Researcher: A methionine just past a proline-rich loop marks this site on the Fe-S metabolism associated domain-containing protein from Pseudoclavibacter.

The target sequence is: MHDVTLPESLDLLREELLEVSPRDRLELLAEIGAELPGVDPGDAESFERVIECQSPVFFDVSLTPERRVHLRISVPPGAPMTRGFAAALVQGVDGQEPEALLRLPEDLPSALGLTDLVSPLRRSGMVALQARAKRQLLERLSAAGLS

The starting minibinder, 77 residues long, is: PKDPEKAFERIISLIKENVEDEKDFEKILKRLYEIKKESGGKITKRSLKLMLIYLENNIDPENHWKVYDRVHKIIHS

Structure prediction before any mutation:
């Protein structure tokens, strides 16, 4: 576990989550979700929908001129667990080199200690968001390399 | 909220309006009262947030995600 390829900020967050009881962990994740940066509704209309999430979750991955990841995720305020996971992902990946997203463990909810704390459907949506973000990044990298 | 007990009653009413299966409603209500009991028998801002966490994880979210949004608004009104 110590040889996990998590970005530093996300690894620190994982440590904080694992230090508290399961009940407090969900509450901490919700507080992290309160920090998810807002997305302009006009911009979110053009984002990709994460259809595996029952809530209307939208996201976009782009590359800055410095070839850093710019990850934006829109999650309804009434979905605190989904928002918390999204905020953790943004916190770990936004502004970082592409490897920060590409090298994440495939089951990030498990790495954050959420496996038995959220329902299978919510966990599946979280994993799908992560996988879709990675796919978009690969598409952006390929387009930049071929163009 | 200004009146946490009133907020709790509004949340119960909202769930009752949006959950048609009597067994599902009773299960949800039982859990909400358990959260109240675990919080010292009083409705607090923290206990309301815990209830929203439960609702997101346990109500049929495909048909009821707007319910969570309305619950969130009640909590923060």
């Amino acid at each position: 576990m110590h040889d996990v390829t998590l970005p530093e900020s996300l690894d620190l967050l994982r440590e904080e989550l694992l230090e508290v009881s399961p009940r407090d962990r969900l509450e901490l994740l919700a507080e992290i979700g309160a920090e998810l940066p807002g997305v302009d509704p006009g911009d979110a209309e053009s984002f990709e929908r994460v259809i595996e999430c029952q809530s209307p979750v939208f996201f976009d991955v782009s590359l800055t001129p410095e070839r850093r990841v710019h990850l934006r995720i829109s999650v309804p305020p009434g979905a605190p667990m989904t928002r918390g996971f999204a905020a953790a992902l943004v916190q770990g990946v936004d502004g970082q080199e592409p490897e920060a997203l590409l090298r994440l463990p495939e089951d990030l909810p498990s790495a954050l200690g959420l496996t038995d704390l959220v329902s299978p459907l919510r966990r599946s949506g979280m994993v799908a968001l992560q996988a879709r973000a990675k796919r978009q990044l690969l598409e952006r990298l390929s387009a930049a390399g071929l163009s | 909220p200004k009146d946490p007990e009133k907020a709790f009653e509004r949340i119960i009413s909202l769930i009752k309006e949006n959950v048609e299966d009597e067994k599902d409603f009773e299960k949800i209500l039982k859990r909400l009262y358990e959260i109240k009991k675990e919080s010292g028998g009083k409705i607090t801002k923290r206990s309301l947030k815990l209830m929203l966490i439960y609702l997101e994880n346990n109500i049929d979210p495909e048909n009821h995600w707007k319910v969570y949004d309305r619950v969130h608004k009640i909590i923060h009104s």

How do they meet?

Modeller: All structures and binding outcomes here are computed predictions, not measurements. The binder's third helix lies across target M81 and P80, reaching E27 on one side and R122 on the other. Its fourth helix meets the target loops around P56 and P77.

Researcher: Binder E56 rests against target A79, P80 and M81 and hydrogen-bonds to M81, T82 and R122. Could E56P cost the binder some of its grip?

Modeller: Yes, the predicted grip loosens sharply, and no reliable pose emerges. Proline cannot supply glutamate's side-chain hydrogen bonds and probably distorts the third helix too.

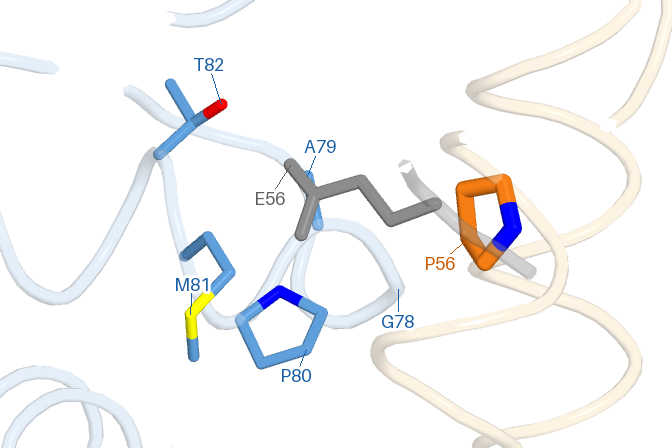
E56P is laid onto the earlier pose, with the old side chain gray, the new one orange, and target residues including M81 and T82 blue. Here and below, any dashes link polar atoms that lie close in one sampled model; the text counts only contacts that most of the models share.

Researcher: Binder W65 lies against target P56 and P76. Should I expect W65I to boost binding?

Modeller: No, expect a steep decline. The binder's placement becomes uncertain, perhaps because isoleucine lacks the broad aromatic face that suits proline rings.

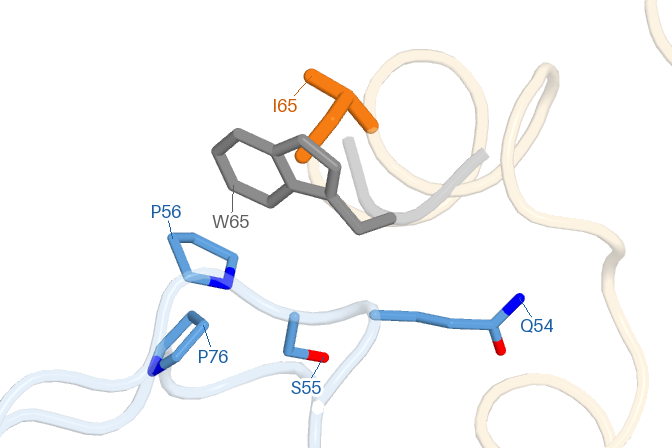
W65I is shown beside target P56 and P76.

Researcher: Binder L52 touches target G78 and P80. Does L52M help or hurt when paired with W65L, at the tryptophan beside those two prolines?

Modeller: It hurts predicted binding badly, leaving no dependable pose. Losing the aromatic ring again is a plausible cause, though L52M may contribute.

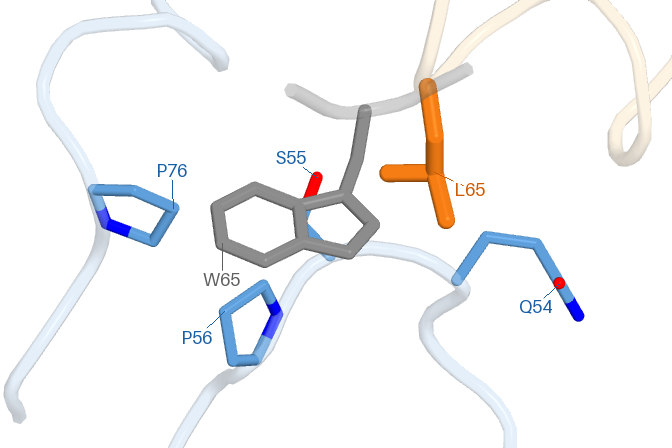
W65L appears with target S55, P56 and P76.

Researcher: Binder L50 leans on target E27. Could L50Q give a tighter hold?

Modeller: No, the modelled hold is looser, and the pose is unsettled. Leucine may cover the nonpolar stem of that glutamate better than polar glutamine can.

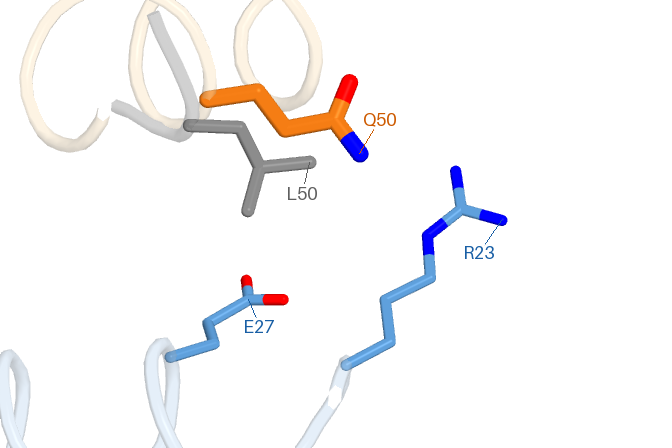
L50Q is shown near target R23 and E27.

Researcher: Binder D69 only grazes target P77 and G78. Could D69N weaken the grip?

Modeller: No, the predicted grip stays about as before. Asparagine hydrogen-bonds to the target's G78 backbone, while binder P61 eases away from target Q54. The new bond brings no evident net gain, so the starting design remains the current lead.

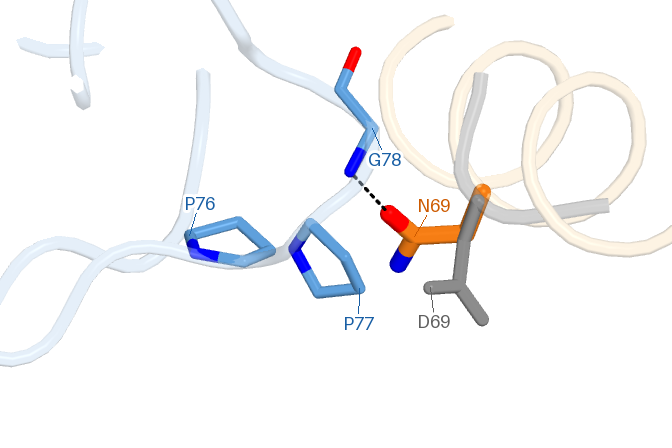
D69N sits alongside target P76, P77 and G78.

Researcher: E56Q alters the glutamate bonded to target M81 and T82, and N58E alters a position with no lasting target contact. Should I expect a boost from the pair?

Modeller: No, expect a large decline, with no convincing pose. Target M81 and T82 lie at the start of a helix, where exposed backbone NH groups favor a negative charge. Neutralizing binder E56 could spoil that match, although this variant doesn't isolate it.

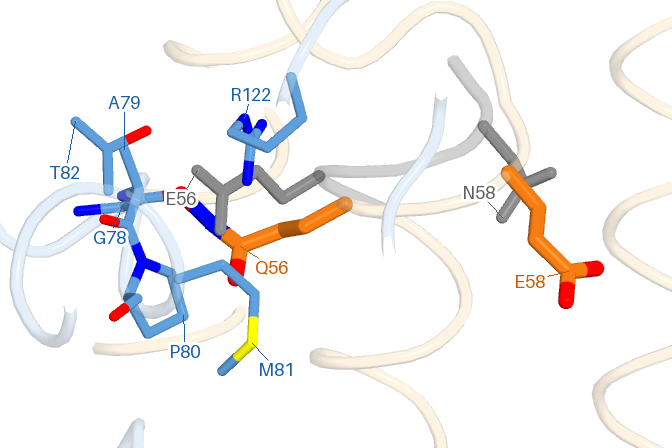
E56Q and N58E are shown with target M81, T82 and R122.

Researcher: Binder D60, in a loop, has no regular partner, while H72 touches target P77. Does D60N with H72F help or hurt?

Modeller: It helps predicted binding, and this variant becomes the current lead. N60 hydrogen-bonds to target R122, and F72 covers target P77 and G78. Binder N57 also gains contacts with target M81 and S119, though binder R46 loses its salt bridge to target D24 and binder P61 its packing against target Q54. Either the added hydrogen bonding or the nonpolar ring could explain the gain.

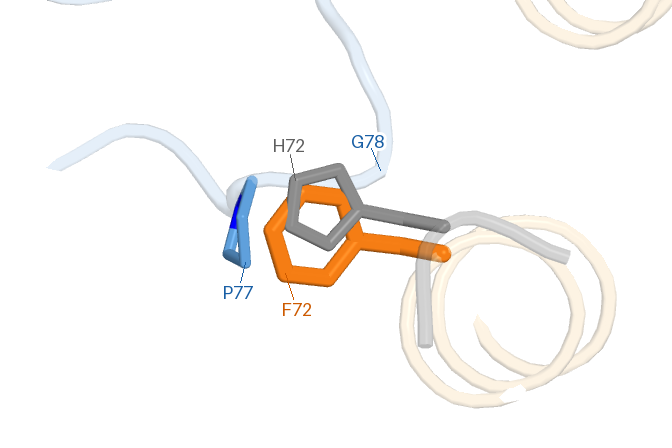
H72F appears next to target P77 and G78.

Researcher: Binder E56 keeps its hydrogen bonds and now also leans on target R122. Could E56F tighten the hold?

Modeller: No, the computed hold is far looser, without a trustworthy pose. A bulky phenyl ring accepts no ordinary hydrogen bonds, so it probably leaves the target's helix end unsatisfied.

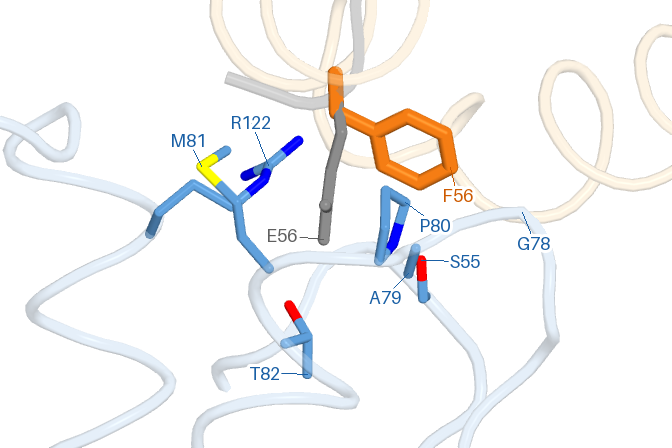
E56F is laid onto the earlier pose beside target M81, T82 and R122.

Researcher: Binder R46 forms a salt bridge with target E27, and W65 now rests on target S55 and P56. Could R46E with W65F cost some grip?

Modeller: Yes, much of the predicted grip goes, and the placement is unreliable. R46E would put like charges together, while phenylalanine offers less surface than tryptophan. Either or both could be responsible.

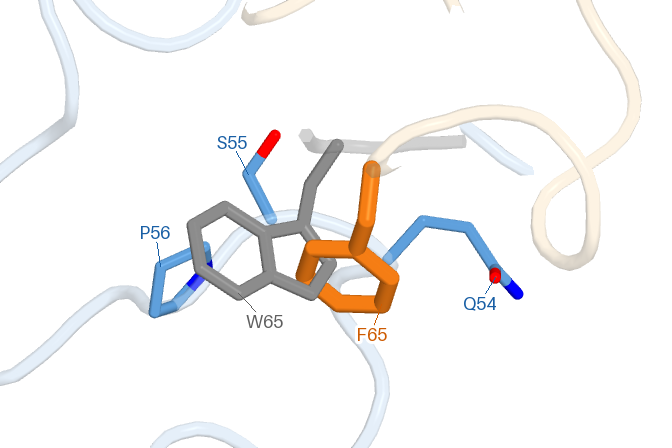
W65F is overlaid on the earlier pose near target Q54, S55 and P56.

Researcher: Binder N57 touches target M81 and V118 and hydrogen-bonds to L117 and S119. Should I expect a boost from N57V plus E56N, at the glutamate bonded to target T82?

Modeller: No, expect a severe decline. No clear pose forms. Asparagine at 56 is shorter and uncharged, and valine at 57 has no polar side chain, so two neighboring sets of hydrogen bonds probably suffer.

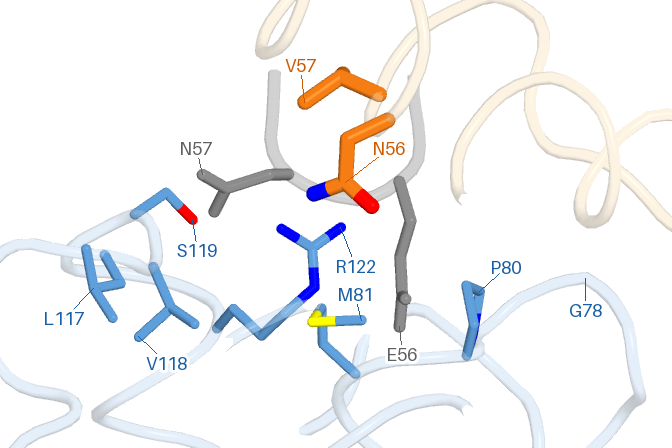
E56N and N57V are shown among target M81, L117, V118 and S119.

Researcher: Binder P61, in the loop before the fourth helix, just brushes target Q54. Does P61G help or hurt?

Modeller: It helps greatly in the prediction and joins the current lead. Glycine also just brushes target Q54, so contacts don't explain the gain. A more flexible loop may let the flanking helices settle better.

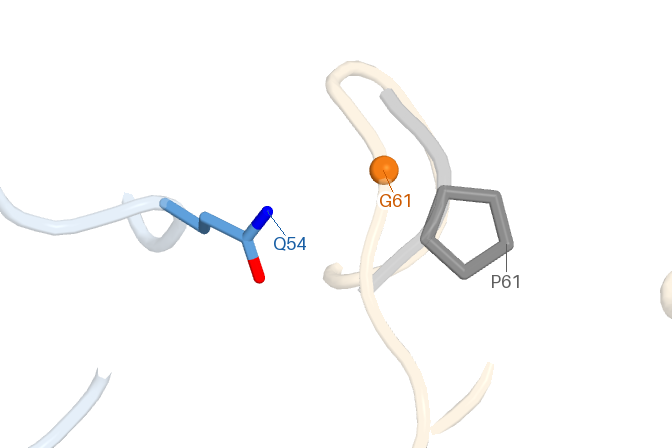
P61G appears near target Q54.

Researcher: Binder K45 makes no consistent target contact, and Y68 lies against target G78. Could K45L with Y68L give a tighter hold?

Modeller: Yes, a tighter hold is predicted, and both mutations are carried forward. L68 still meets target G78, and L45 still has no partner there. Leucine may fit that loop more easily or stabilize the binder's helices, but neither mutation can be credited alone.

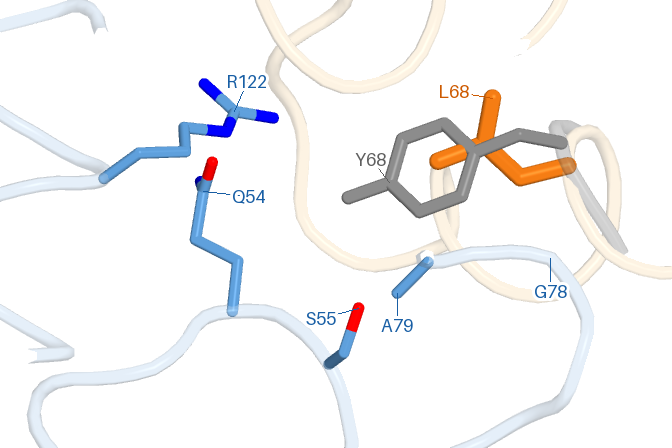
Y68L is shown with target Q54, G78 and A79.

Researcher: Binder H64 touches target Q54 and hydrogen-bonds to R122, while binder F72 rests on target P77. Could H64D with F72D loosen the grip?

Modeller: No, the modelled grip is about the same, and the current lead stands. D64 loses those contacts, D72 still meets target P77, and binder E56 picks up packing against target R122. Neither ring appears essential, unless opposing effects cancel.

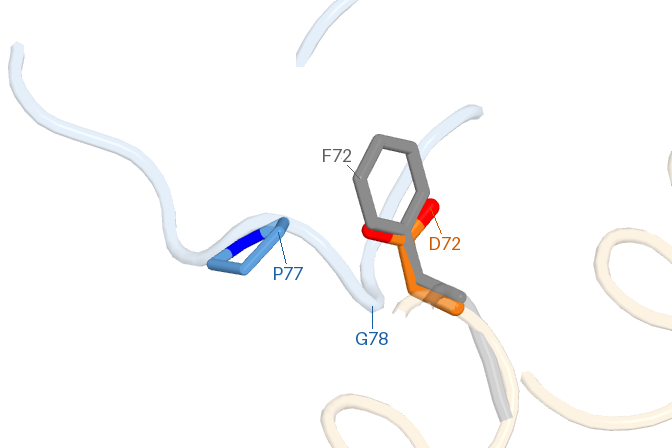
F72D sits beside target P77 and G78.

Researcher: Binder I53 nestles among target L26, A30, P80 and M81. Should I expect I53L to boost binding?

Modeller: No, expect little change. Leucine reaches the same residues, and binder R46 regains its salt bridge with target D24. This hydrophobic patch seems to accept either shape, and the current lead keeps isoleucine.

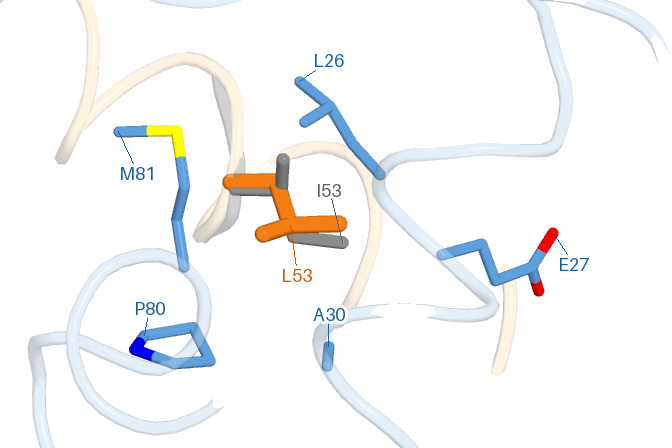
I53L is shown among target L26, A30, P80 and M81.

Researcher: Binder E38, on the second helix, now only skims target R23. Does E38D help or hurt alongside E56Q, at the glutamate bonded to target M81 and T82?

Modeller: It hurts predicted binding greatly. D38 has no stable contact, and binder N57 adds packing against target S119. Q56 keeps most of glutamate's contacts but loses the hydrogen bond to the target's T82 backbone. That bond and the charge are the likelier cause, since E38 touches so little, but the mutations aren't separated.

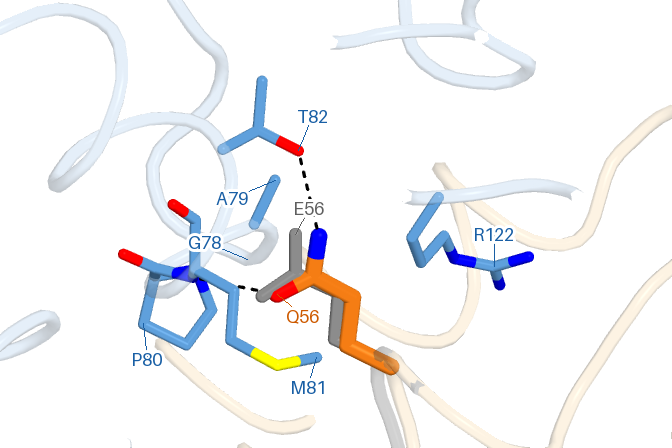
E56Q appears with target P80, M81, T82 and R122.

Researcher: Binder N57 hydrogen-bonds to the target backbone at L117 and S119, and G61 scarcely reaches target Q54. Could N57D with G61E tighten the hold?

Modeller: No, expect a much looser hold, with the pose in doubt. Aspartate lacks asparagine's hydrogen-bond donor, and glutamate would remove glycine's flexibility. Both may matter.

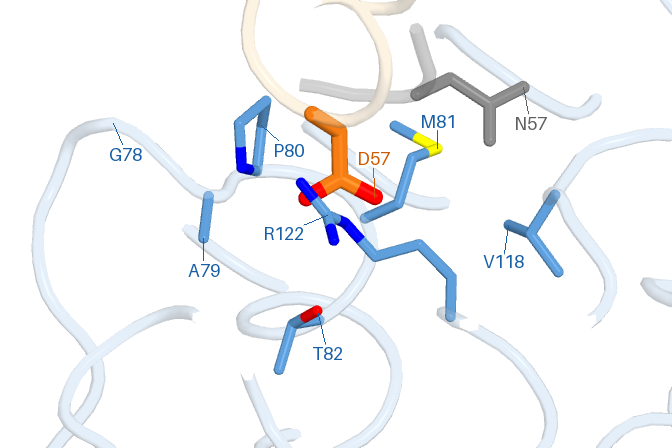
N57D is shown near target M81, V118 and R122.

Researcher: E56D keeps the charge facing target M81 and T82. Could it cost the binder some grip?

Modeller: Yes, the predicted grip loosens. Aspartate keeps the bond to the target's M81 backbone and gains a salt bridge with R122, but loses both bonds to T82. Binder I53 and N57 also shed contacts. The shorter side chain apparently lacks the necessary reach.

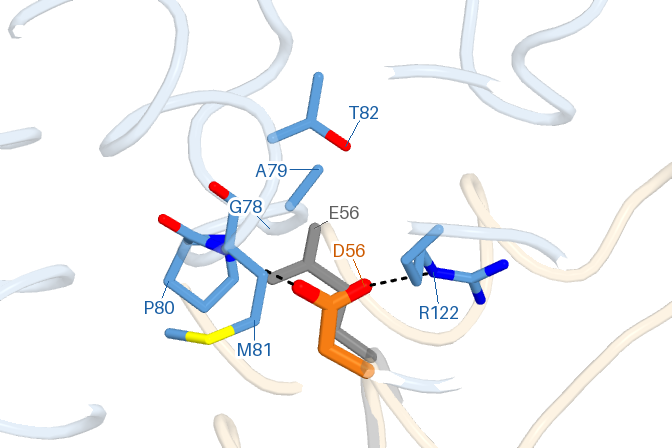
E56D appears beside target M81, T82 and R122.

Researcher: Should I expect a boost from I53P, where isoleucine covers target L26, A30, P80 and M81?

Modeller: No, expect a large drop. Proline keeps target P80 and M81 but loses L26 and A30, although binder N57 gains packing against target S119. Proline probably underfills the patch and strains the third helix.

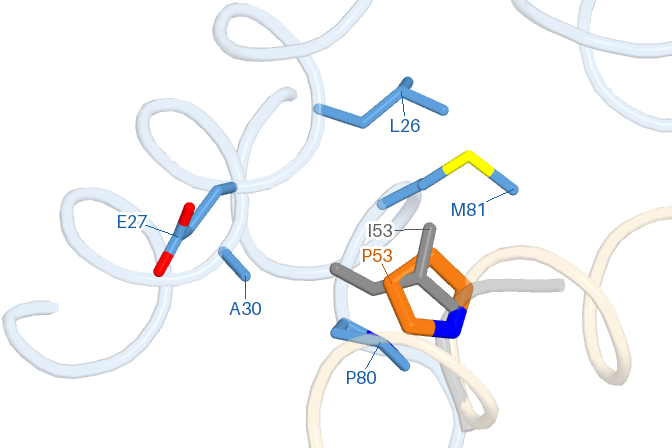
I53P is shown with target L26, A30, P80 and M81.

Researcher: Binder N60 hydrogen-bonds to target R122. Does the reversal N60D help or hurt?

Modeller: Neither, in the prediction, so N60 stays. Aspartate forms a salt bridge with target R122 and touches L121, apparently an even trade. The amide seems dispensable in this background.

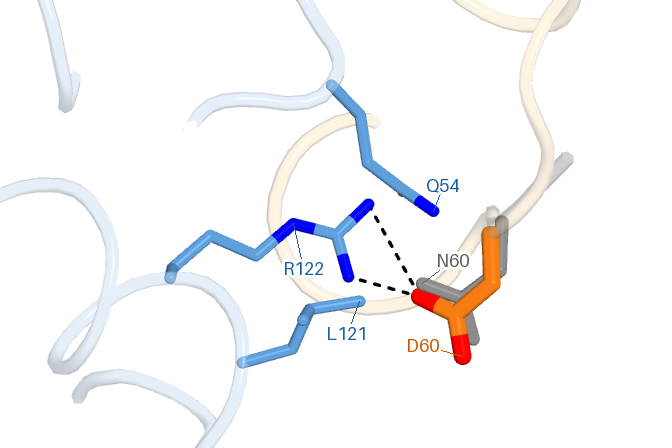
N60D sits near target Q54, L121 and R122.

Researcher: Which design comes out best overall?

Modeller: The one carrying K45L, D60N, P61G, Y68L and H72F. It is predicted to bind far better than the start, with a confidently modelled interface.

Its sequence is: PKDPEKAFERIISLIKENVEDEKDFEKILKRLYEIKKESGGKITLRSLKLMLIYLENNINGENHWKVLDRVFKIIHS

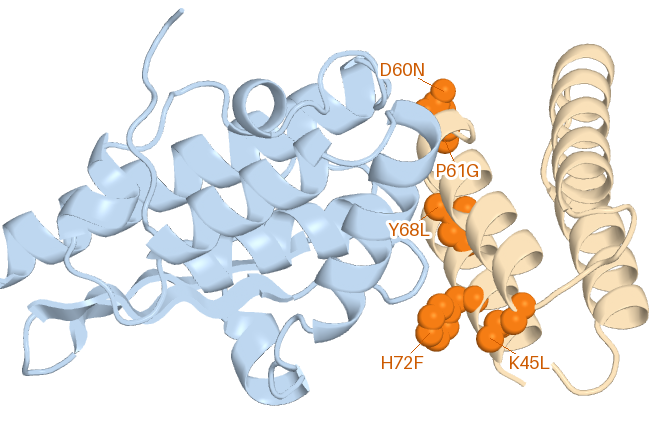
The final complex shows the target in pale blue and the binder in pale orange, with side chains that differ from the start as orange spheres.

Researcher: What does this target want from a binder?

Modeller: The predictions favor glutamate at binder position 56, apparently for the charge and reach to engage the target backbone at M81 and T82. Every variant replacing it fares worse. Around it, they favor isoleucine or leucine at 53 for the hydrophobic patch, and leucine at 50 against target E27. On the fourth helix, they favor tryptophan at 65 against target P56. Binder N57 by target S119, L52 by target P80 and R46 by target E27 also look worth keeping, though each is changed only in a pair.

Glycine at binder position 61 gives the clearest predicted gain, without adding a contact, and leucines at 45 and 68 help together. Position 60 accepts asparagine or aspartate facing target R122, while 64 and 72 seem tolerant. The predictions argue against proline in the third helix, a smaller side chain at 65, glutamine at 50, and shortening or neutralizing the glutamate at 56.